Designing a minibinder against TnpV

The target is the TnpV protein from Bacillota, or possibly one domain of it: MAETFGIKYREENGIKYPVLEEEMNEEEIMAQLNRYGRRAAIHFKSLDPERYQVLLLNGKLFPMLQNIEKEAEEMHDHLMEQTVEKMRKTEQVRPEDTMAMASLRTQADMEVRRQVIEEMLQKLA

The starting design is a helical minibinder of 69 residues: SKREEREALEARMTPSERLVYRHERAKVFAAKVLRSFDKLSGQGKATPEMAQEVRDLLEAVGQIGRAAQ

Here is the predicted structure of the unmutated complex.
Amino acid sequence: MAETFGIKYREENGIKYPVLEEEMNEEEIMAQLNRYGRRAAIHFKSLDPERYQVLLLNGKLFPMLQNIEKEAEEMHDHLMEQTVEKMRKTEQVRPEDTMAMASLRTQADMEVRRQVIEEMLQKLA
Amino acid sequence: SKREEREALEARMTPSERLVYRHERAKVFAAKVLRSFDKLSGQGKATPEMAQEVRDLLEAVGQIGRAAQ
Repeated sequence: MAETFGIKYREENGIKYPVLEEEMNEEEIMAQLNRYGRRAAIHFKSLDPERYQVLLLNGKLFPMLQNIEKEAEEMHDHLMEQTVEKMRKTEQVRPEDTMAMASLRTQADMEVRRQVIEEMLQKLA
Repeated sequence: SKREEREALEARMTPSERLVYRHERAKVFAAKVLRSFDKLSGQGKATPEMAQEVRDLLEAVGQIGRAAQ
């Protein structure tokens, strides 16, 4: 399977120009990403700043980060279901105890965030 | 949109200024592609298709530069 940079061209007055996608600059991209997408963007920029800049300029950065953040949020939701139930059983919290369950979900969220970030960053490496 | 902002900026330029501006933008892009390609080549990950893209891009940038003179 052949990989490419995906460079496209347009012609104007007999001159061939590389097409540079400019619908979103870096600030606009970061504002549109969720918590996981922003963390992935920062990490990818650190790992390969030249490729990051190429993808930014050719318009492929945002779609790539959107896929990453979507997968991360799906993992988060899945792990939350498992983690909350595990913690509820371990701490013997009654499901009807609304305040205890809310505290438990907050605790689970912090642990799940750590796990999702670790998995997401390993896939980028 | 950023495209609309760039197009508005270019509309305020003379044709000569516009070619110089476009040449500078193309050079910046080509430099980043070349650096990425060099990194991939050093890792054994560059493909013949990427090499052809680099050659085509450098030729296009050169053509813009000649038009801008």

The site on the target includes an N-terminal loop carrying F5 and I7, strands running from Y9 to P18, an acidic loop around E21 to E23, and a helical surface from E50 to L57. The binder's first helix faces the acidic loop, while its second and third lie along the rest. All structures and changes in binding described here are predicted rather than measured.

Round 1 introduces L19W/M50Q, and the variant is predicted to bind tighter than the starting design. On the binder's second helix, L19 only grazes target I15 and Y17, whereas tryptophan rests against both and against E12. On the third helix, Q50 keeps methionine's contact with target F5 and adds a hydrogen bond to the backbone of target E3. Either swap could account for the gain, and both are carried forward.

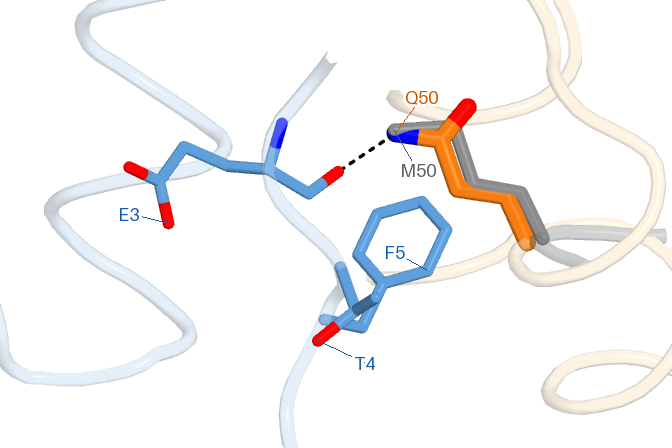
M50Q beside target E3, T4 and F5, with the old binder laid onto the new pose, the old side chain gray, the new one orange and target residues blue. Only one of the repeated predictions is pictured each time, with dashes for its possible hydrogen bonds; only those that persist from model to model count as bonds in the text.

In round 2, W19L/Q50M/A60V is predicted to perform worse than the best design so far. The two reversions give up the broad tryptophan contact and the bond to target E3. V60, on the third helix, makes fuller contact with target Y9 and K16 than alanine does, but its own effect cannot be separated. These swaps are dropped.

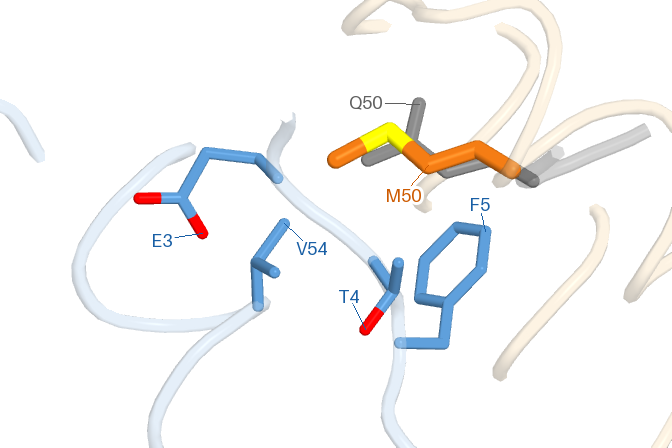
Q50M with target E3, T4, F5 and V54.

If the binder acquires K2R/E53H, as in round 3, the complex is expected to be much less stable. No reliable pose emerges, so only the old contacts can be read. Binder K2 pairs with target E28, while E53, on the third helix, hydrogen-bonds to the backbone of target F5, G6 and I7. A carboxylate suits a run of backbone amides, and histidine probably cannot replace it, although neither swap is isolated.

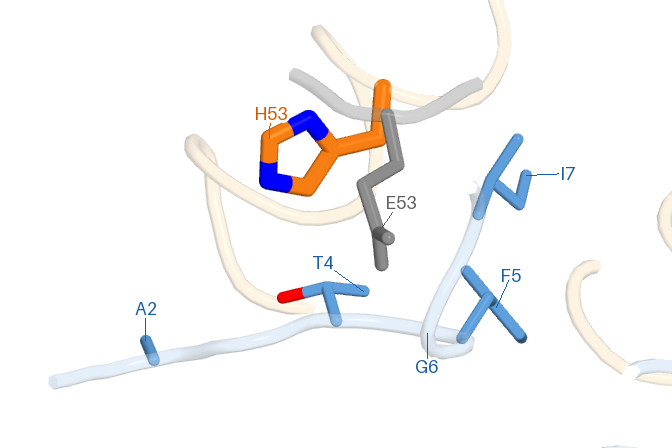
E53H with target A2, T4, F5, G6 and I7.

Round 4 sets E49F/L57I/I64F, all on the third helix, against the best design so far: predicted binding is much weaker. Binder F49 leans on target T4, and F64 still meets target Y17, but binder W19 and R22 lose their packing on that tyrosine. Binder I57 keeps its backbone bond to target Y9 yet no longer touches I7. Altered packing at either place may be responsible.

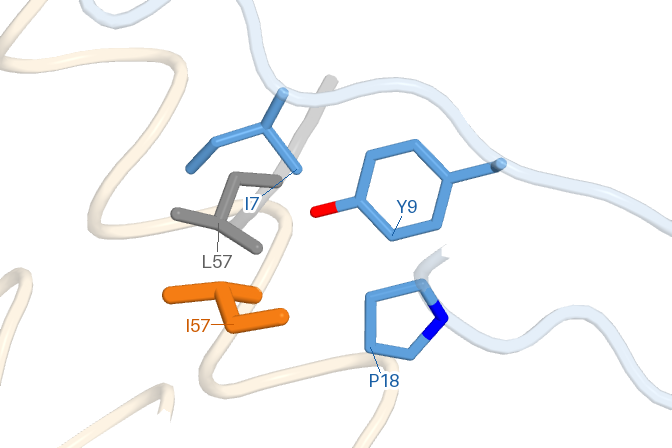
L57I with target I7, Y9 and P18.

Against the target, the R22H/E53L/L57W variant of round 5 is predicted to perform far worse, with no dependable pose. It removes the binder's salt bridge from R22 to target E12 and enlarges the side chain lying on target I7 and P18. Leucine at binder position 53 also has no polar group to offer the target's loop backbone. Any of these could contribute.

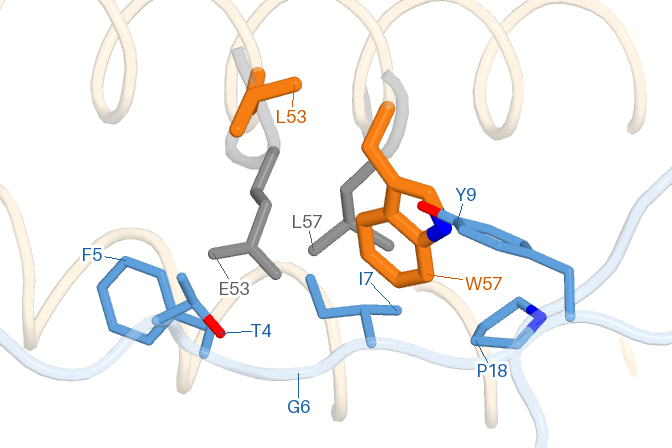
E53L/L57W, laid onto the earlier design's pose, with target T4, F5, G6, I7, Y9 and P18.

With R6A alone, in round 6, the modelled complex is much less stable. Binder R6, on the first helix, sits near the like-charged target R10, and alanine makes no lasting contact. Removing a repulsion might be expected to help. Binder R25 does lose its contact with target L20, but the contacts do not really explain so large a drop.

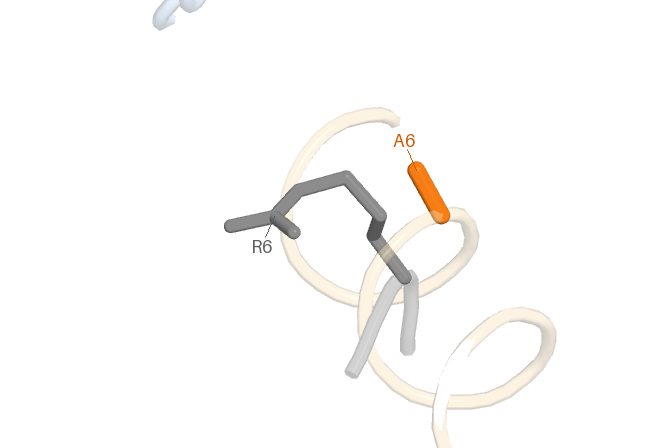
R6A, with the old binder laid onto the new pose and no target residue near enough to draw.

Round 7 tries S36N/F37M on the second helix, and computed binding is much weaker than for the best design so far. Both positions still touch target F5, and binder N36 adds contact with target Q53 and a hydrogen bond to the backbone of E50. Burying a polar amide or losing an aromatic ring could be costly, but the contacts leave the cause open.

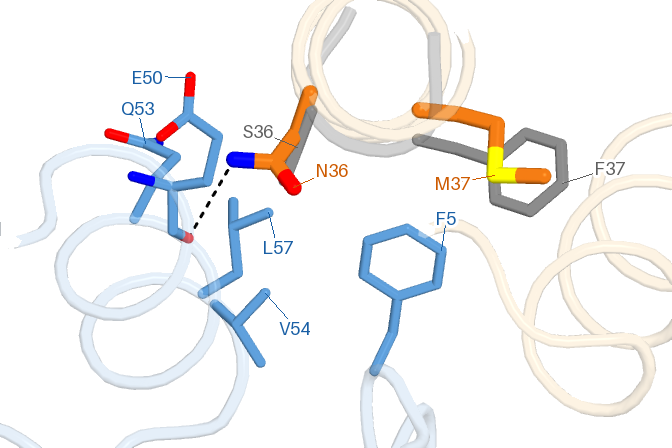
S36N/F37M with target F5, E50, Q53, V54 and L57.

The K39M/L57Y variant of round 8 is predicted to perform far worse. On the second helix, M39 loses lysine's marginal contact with target E50. Binder Y57 retains leucine's partners, but binder A26 loses contact with target P18, suggesting that the larger ring crowds this spot. Every replacement of binder L57 so far has accompanied a large loss, though always alongside other swaps.

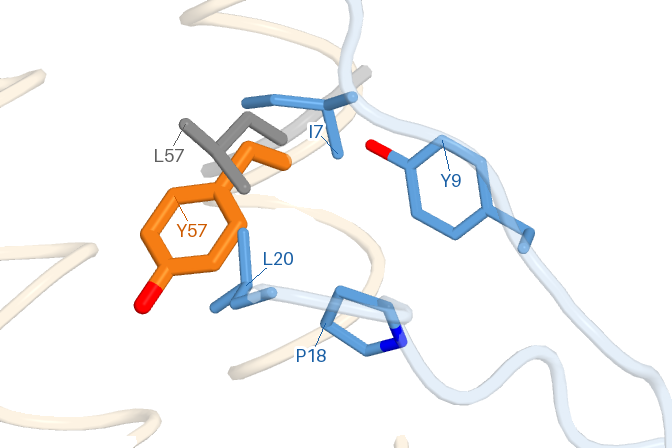
L57Y with target I7, Y9, P18 and L20.

Given K32L/Q63E in round 9, the complex is expected to be about as stable as before. Binder position 32, on the second helix, trades contact with target L57 for Q53. Position 63, on the third, only brushes target I15 with either side chain. Both seem to be tolerant edge positions, and the swaps are not kept.

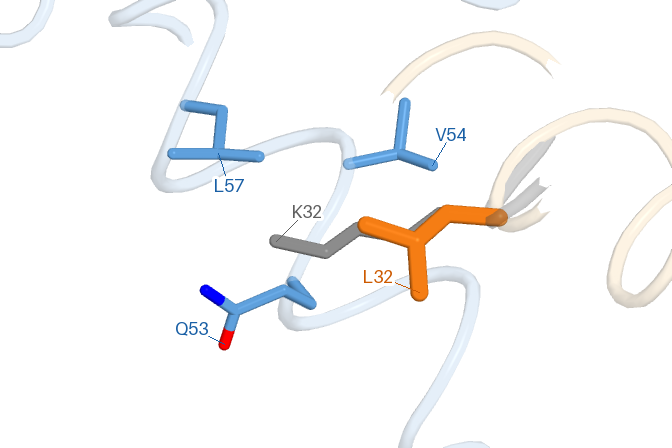
K32L with target Q53, V54 and L57, the old binder laid onto the new pose.

Round 10 compares V33L with the best design so far: the variant is predicted to bind much more weakly. On the binder's second helix, valine sits against target F5. Leucine also reaches target I7, but binder L57 loses its own contact there. The longer side chain appears to displace a neighbor in a space that is already full.

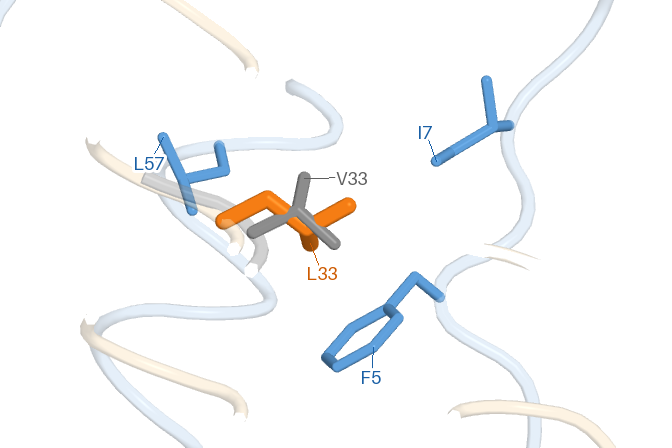
V33L with target F5, I7 and L57.

In round 11, K2R/R22Y is predicted to perform worse. Binder R2 only skims target E22 and N25, without lysine's salt bridge to E28 or its bond to the backbone of E23. Binder Y22 still lies on target Y17 but cannot form a salt bridge with E12. Either lost charge pair might matter.

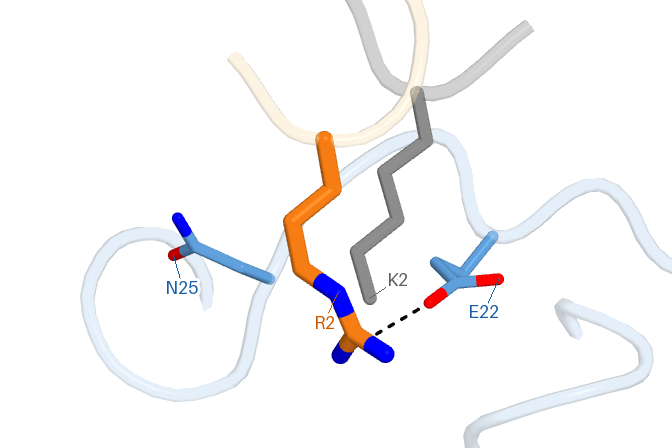
K2R with target E22 and N25, the old binder laid onto the new pose.

When the binder acquires S36V in round 12, the modelled complex becomes more stable. Valine keeps serine's contact with target F5 and extends it to Q53, while binder K39 settles against target E50. A compact nonpolar side chain probably fills the space beside the F5 ring better than a hydroxyl does. This single swap earns the credit and joins the best design so far.

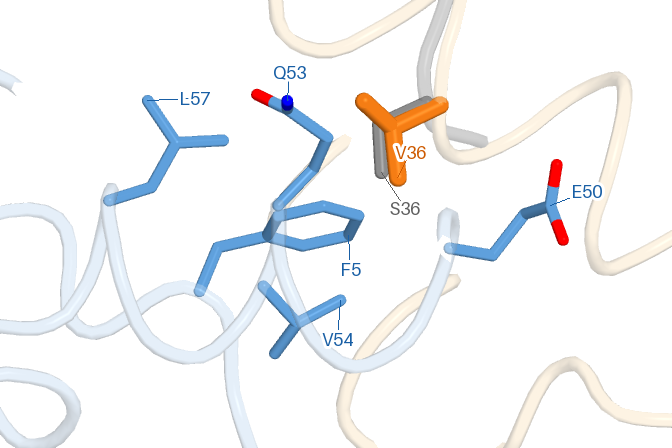
S36V with target F5, E50, Q53, V54 and L57.

Round 13 tests F37H, and the two designs are predicted to bind about equally. Binder H37 lies against target F5 as phenylalanine does, so a more polar ring seems adequate here. The swap is not kept.

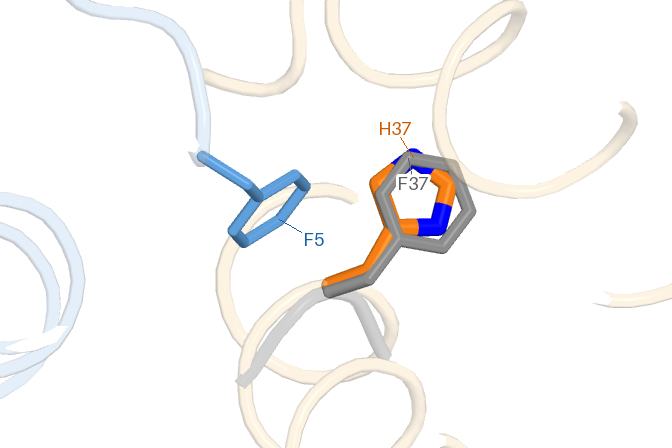
F37H with target F5.

The R3F/F29L/Q43H variant of round 14 is predicted to perform on par with the best design so far. Binder F3 replaces a like-charge encounter with target R10 by packing against it, and H43 preserves a hydrogen bond to target E50. Binder L29 touches target P18 but loses I7 and L20. Gains and losses may cancel, and none of these swaps is retained.

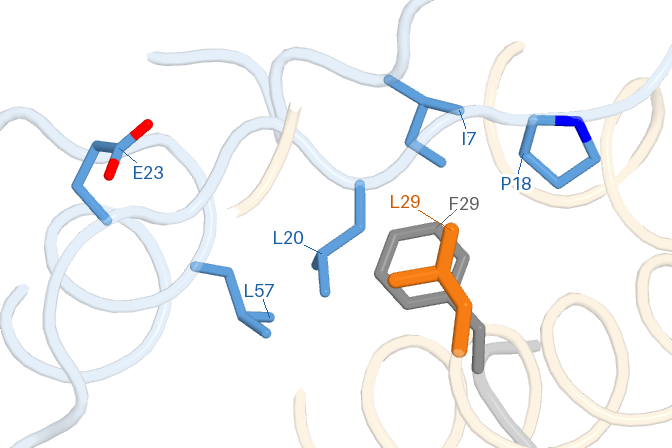
F29L with target I7, P18, L20, E23 and L57.

With V36F in round 15, the complex is expected to be less stable. Binder F36 touches target E50 and V54 as well as F5 and Q53, while the binder's distant K2 and R6 lose contact with target E21. The ring may be bulky enough to shift the binder. Valine stays, as the wider contact brings no predicted benefit.

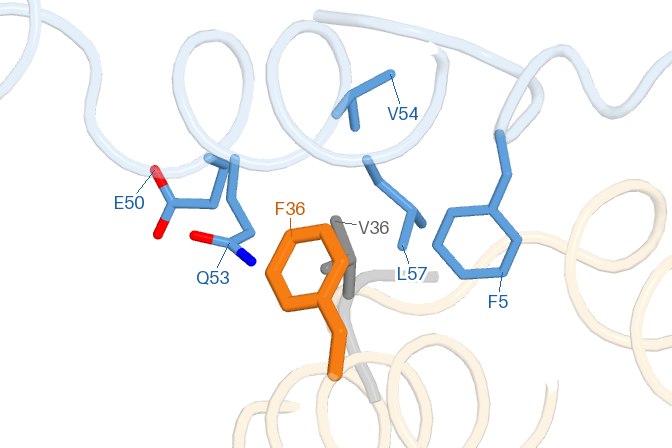
V36F with target F5, E50, Q53, V54 and L57.

Round 16 weighs R6V/R22M/A26S against the best design so far: computed binding is about the same. Binder V6 and M22 give up salt bridges to target E21 and E12, but binder R3 and R18 take over those partners. Binder S26 still touches target P18. Such compensation suggests that neither original arginine is indispensable, despite the result for R6A. The swaps are set aside.

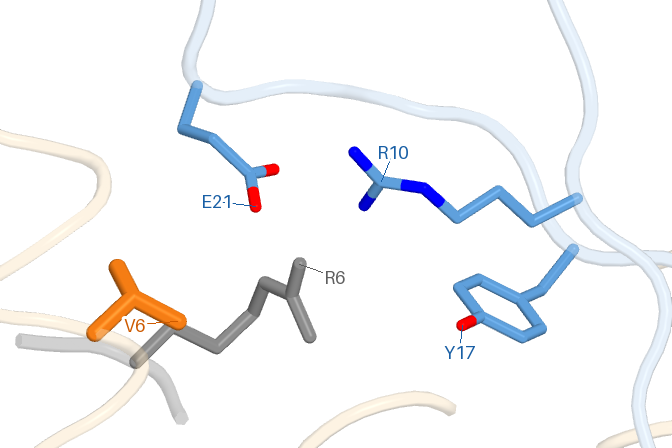
R6V with target R10, Y17 and E21.

In round 17, K2R/W19L/K45R is predicted to perform better than the best design so far. Binder R2 now pairs with target E28 and hydrogen-bonds to the backbone of E21 and E23. In the loop after the second helix, binder R45 forms salt bridges with target D48 and E50, where lysine has no lasting partner. Binder L19 gives up most of tryptophan's packing. The new polar contacts plausibly outweigh that loss, but no swap is isolated, and K2R also appears in two losing variants. All three are kept.

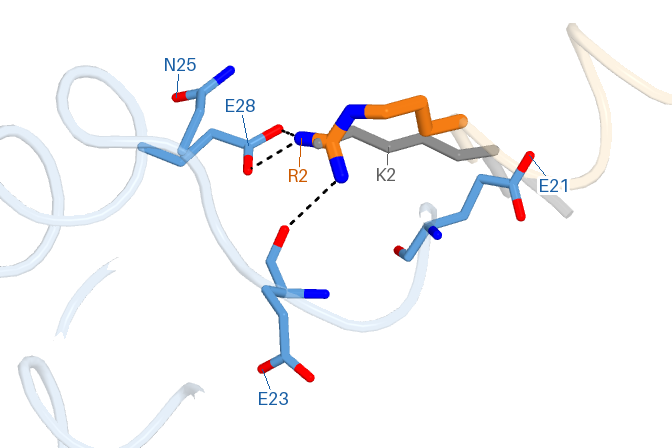
K2R with target E21, E23, N25 and E28.

The best design overall carries K2R/S36V/K45R/M50Q, with leucine restored at position 19. It has a confidently modelled interface and is predicted to bind far better than the starting design: SRREEREALEARMTPSERLVYRHERAKVFAAKVLRVFDKLSGQGRATPEQAQEVRDLLEAVGQIGRAAQ

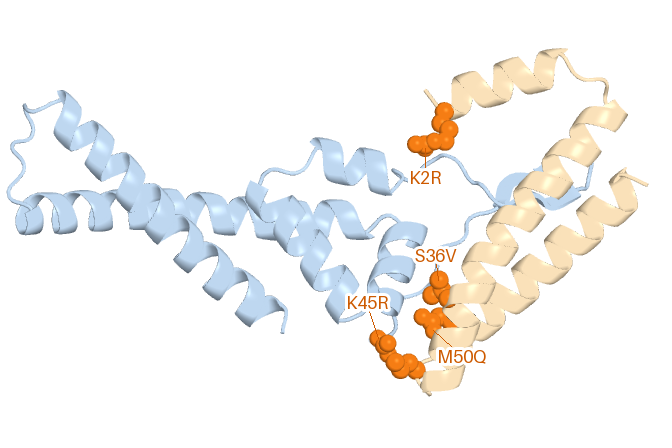
The whole final complex, with the target pale blue, the binder pale orange and side chains that differ from the start as orange spheres.

For this target, the predictions favor closely fitted side chains around its F5, I7 and P18. On the binder, that means valine at 33 and 36, a ring at 37 and, less certainly, leucine at 57. Phenylalanine at 29 spans this patch, although a variant with leucine holds level. The target's N-terminal backbone is best served by polar partners, with glutamate at binder position 53 and probably glutamine at 50.

Around that center, the predictions favor positive charge facing the target's acidic residues: binder R2 near E28, R45 near D48 and E50, and an arginine within reach of each of E12 and E21. They argue against leucine at binder position 33, phenylalanine at 36 and alanine at 6, and they give reason for caution in replacing binder E53 or L57. Near target F5 and I7, a side chain's fit appears to matter more than how many neighbors it touches.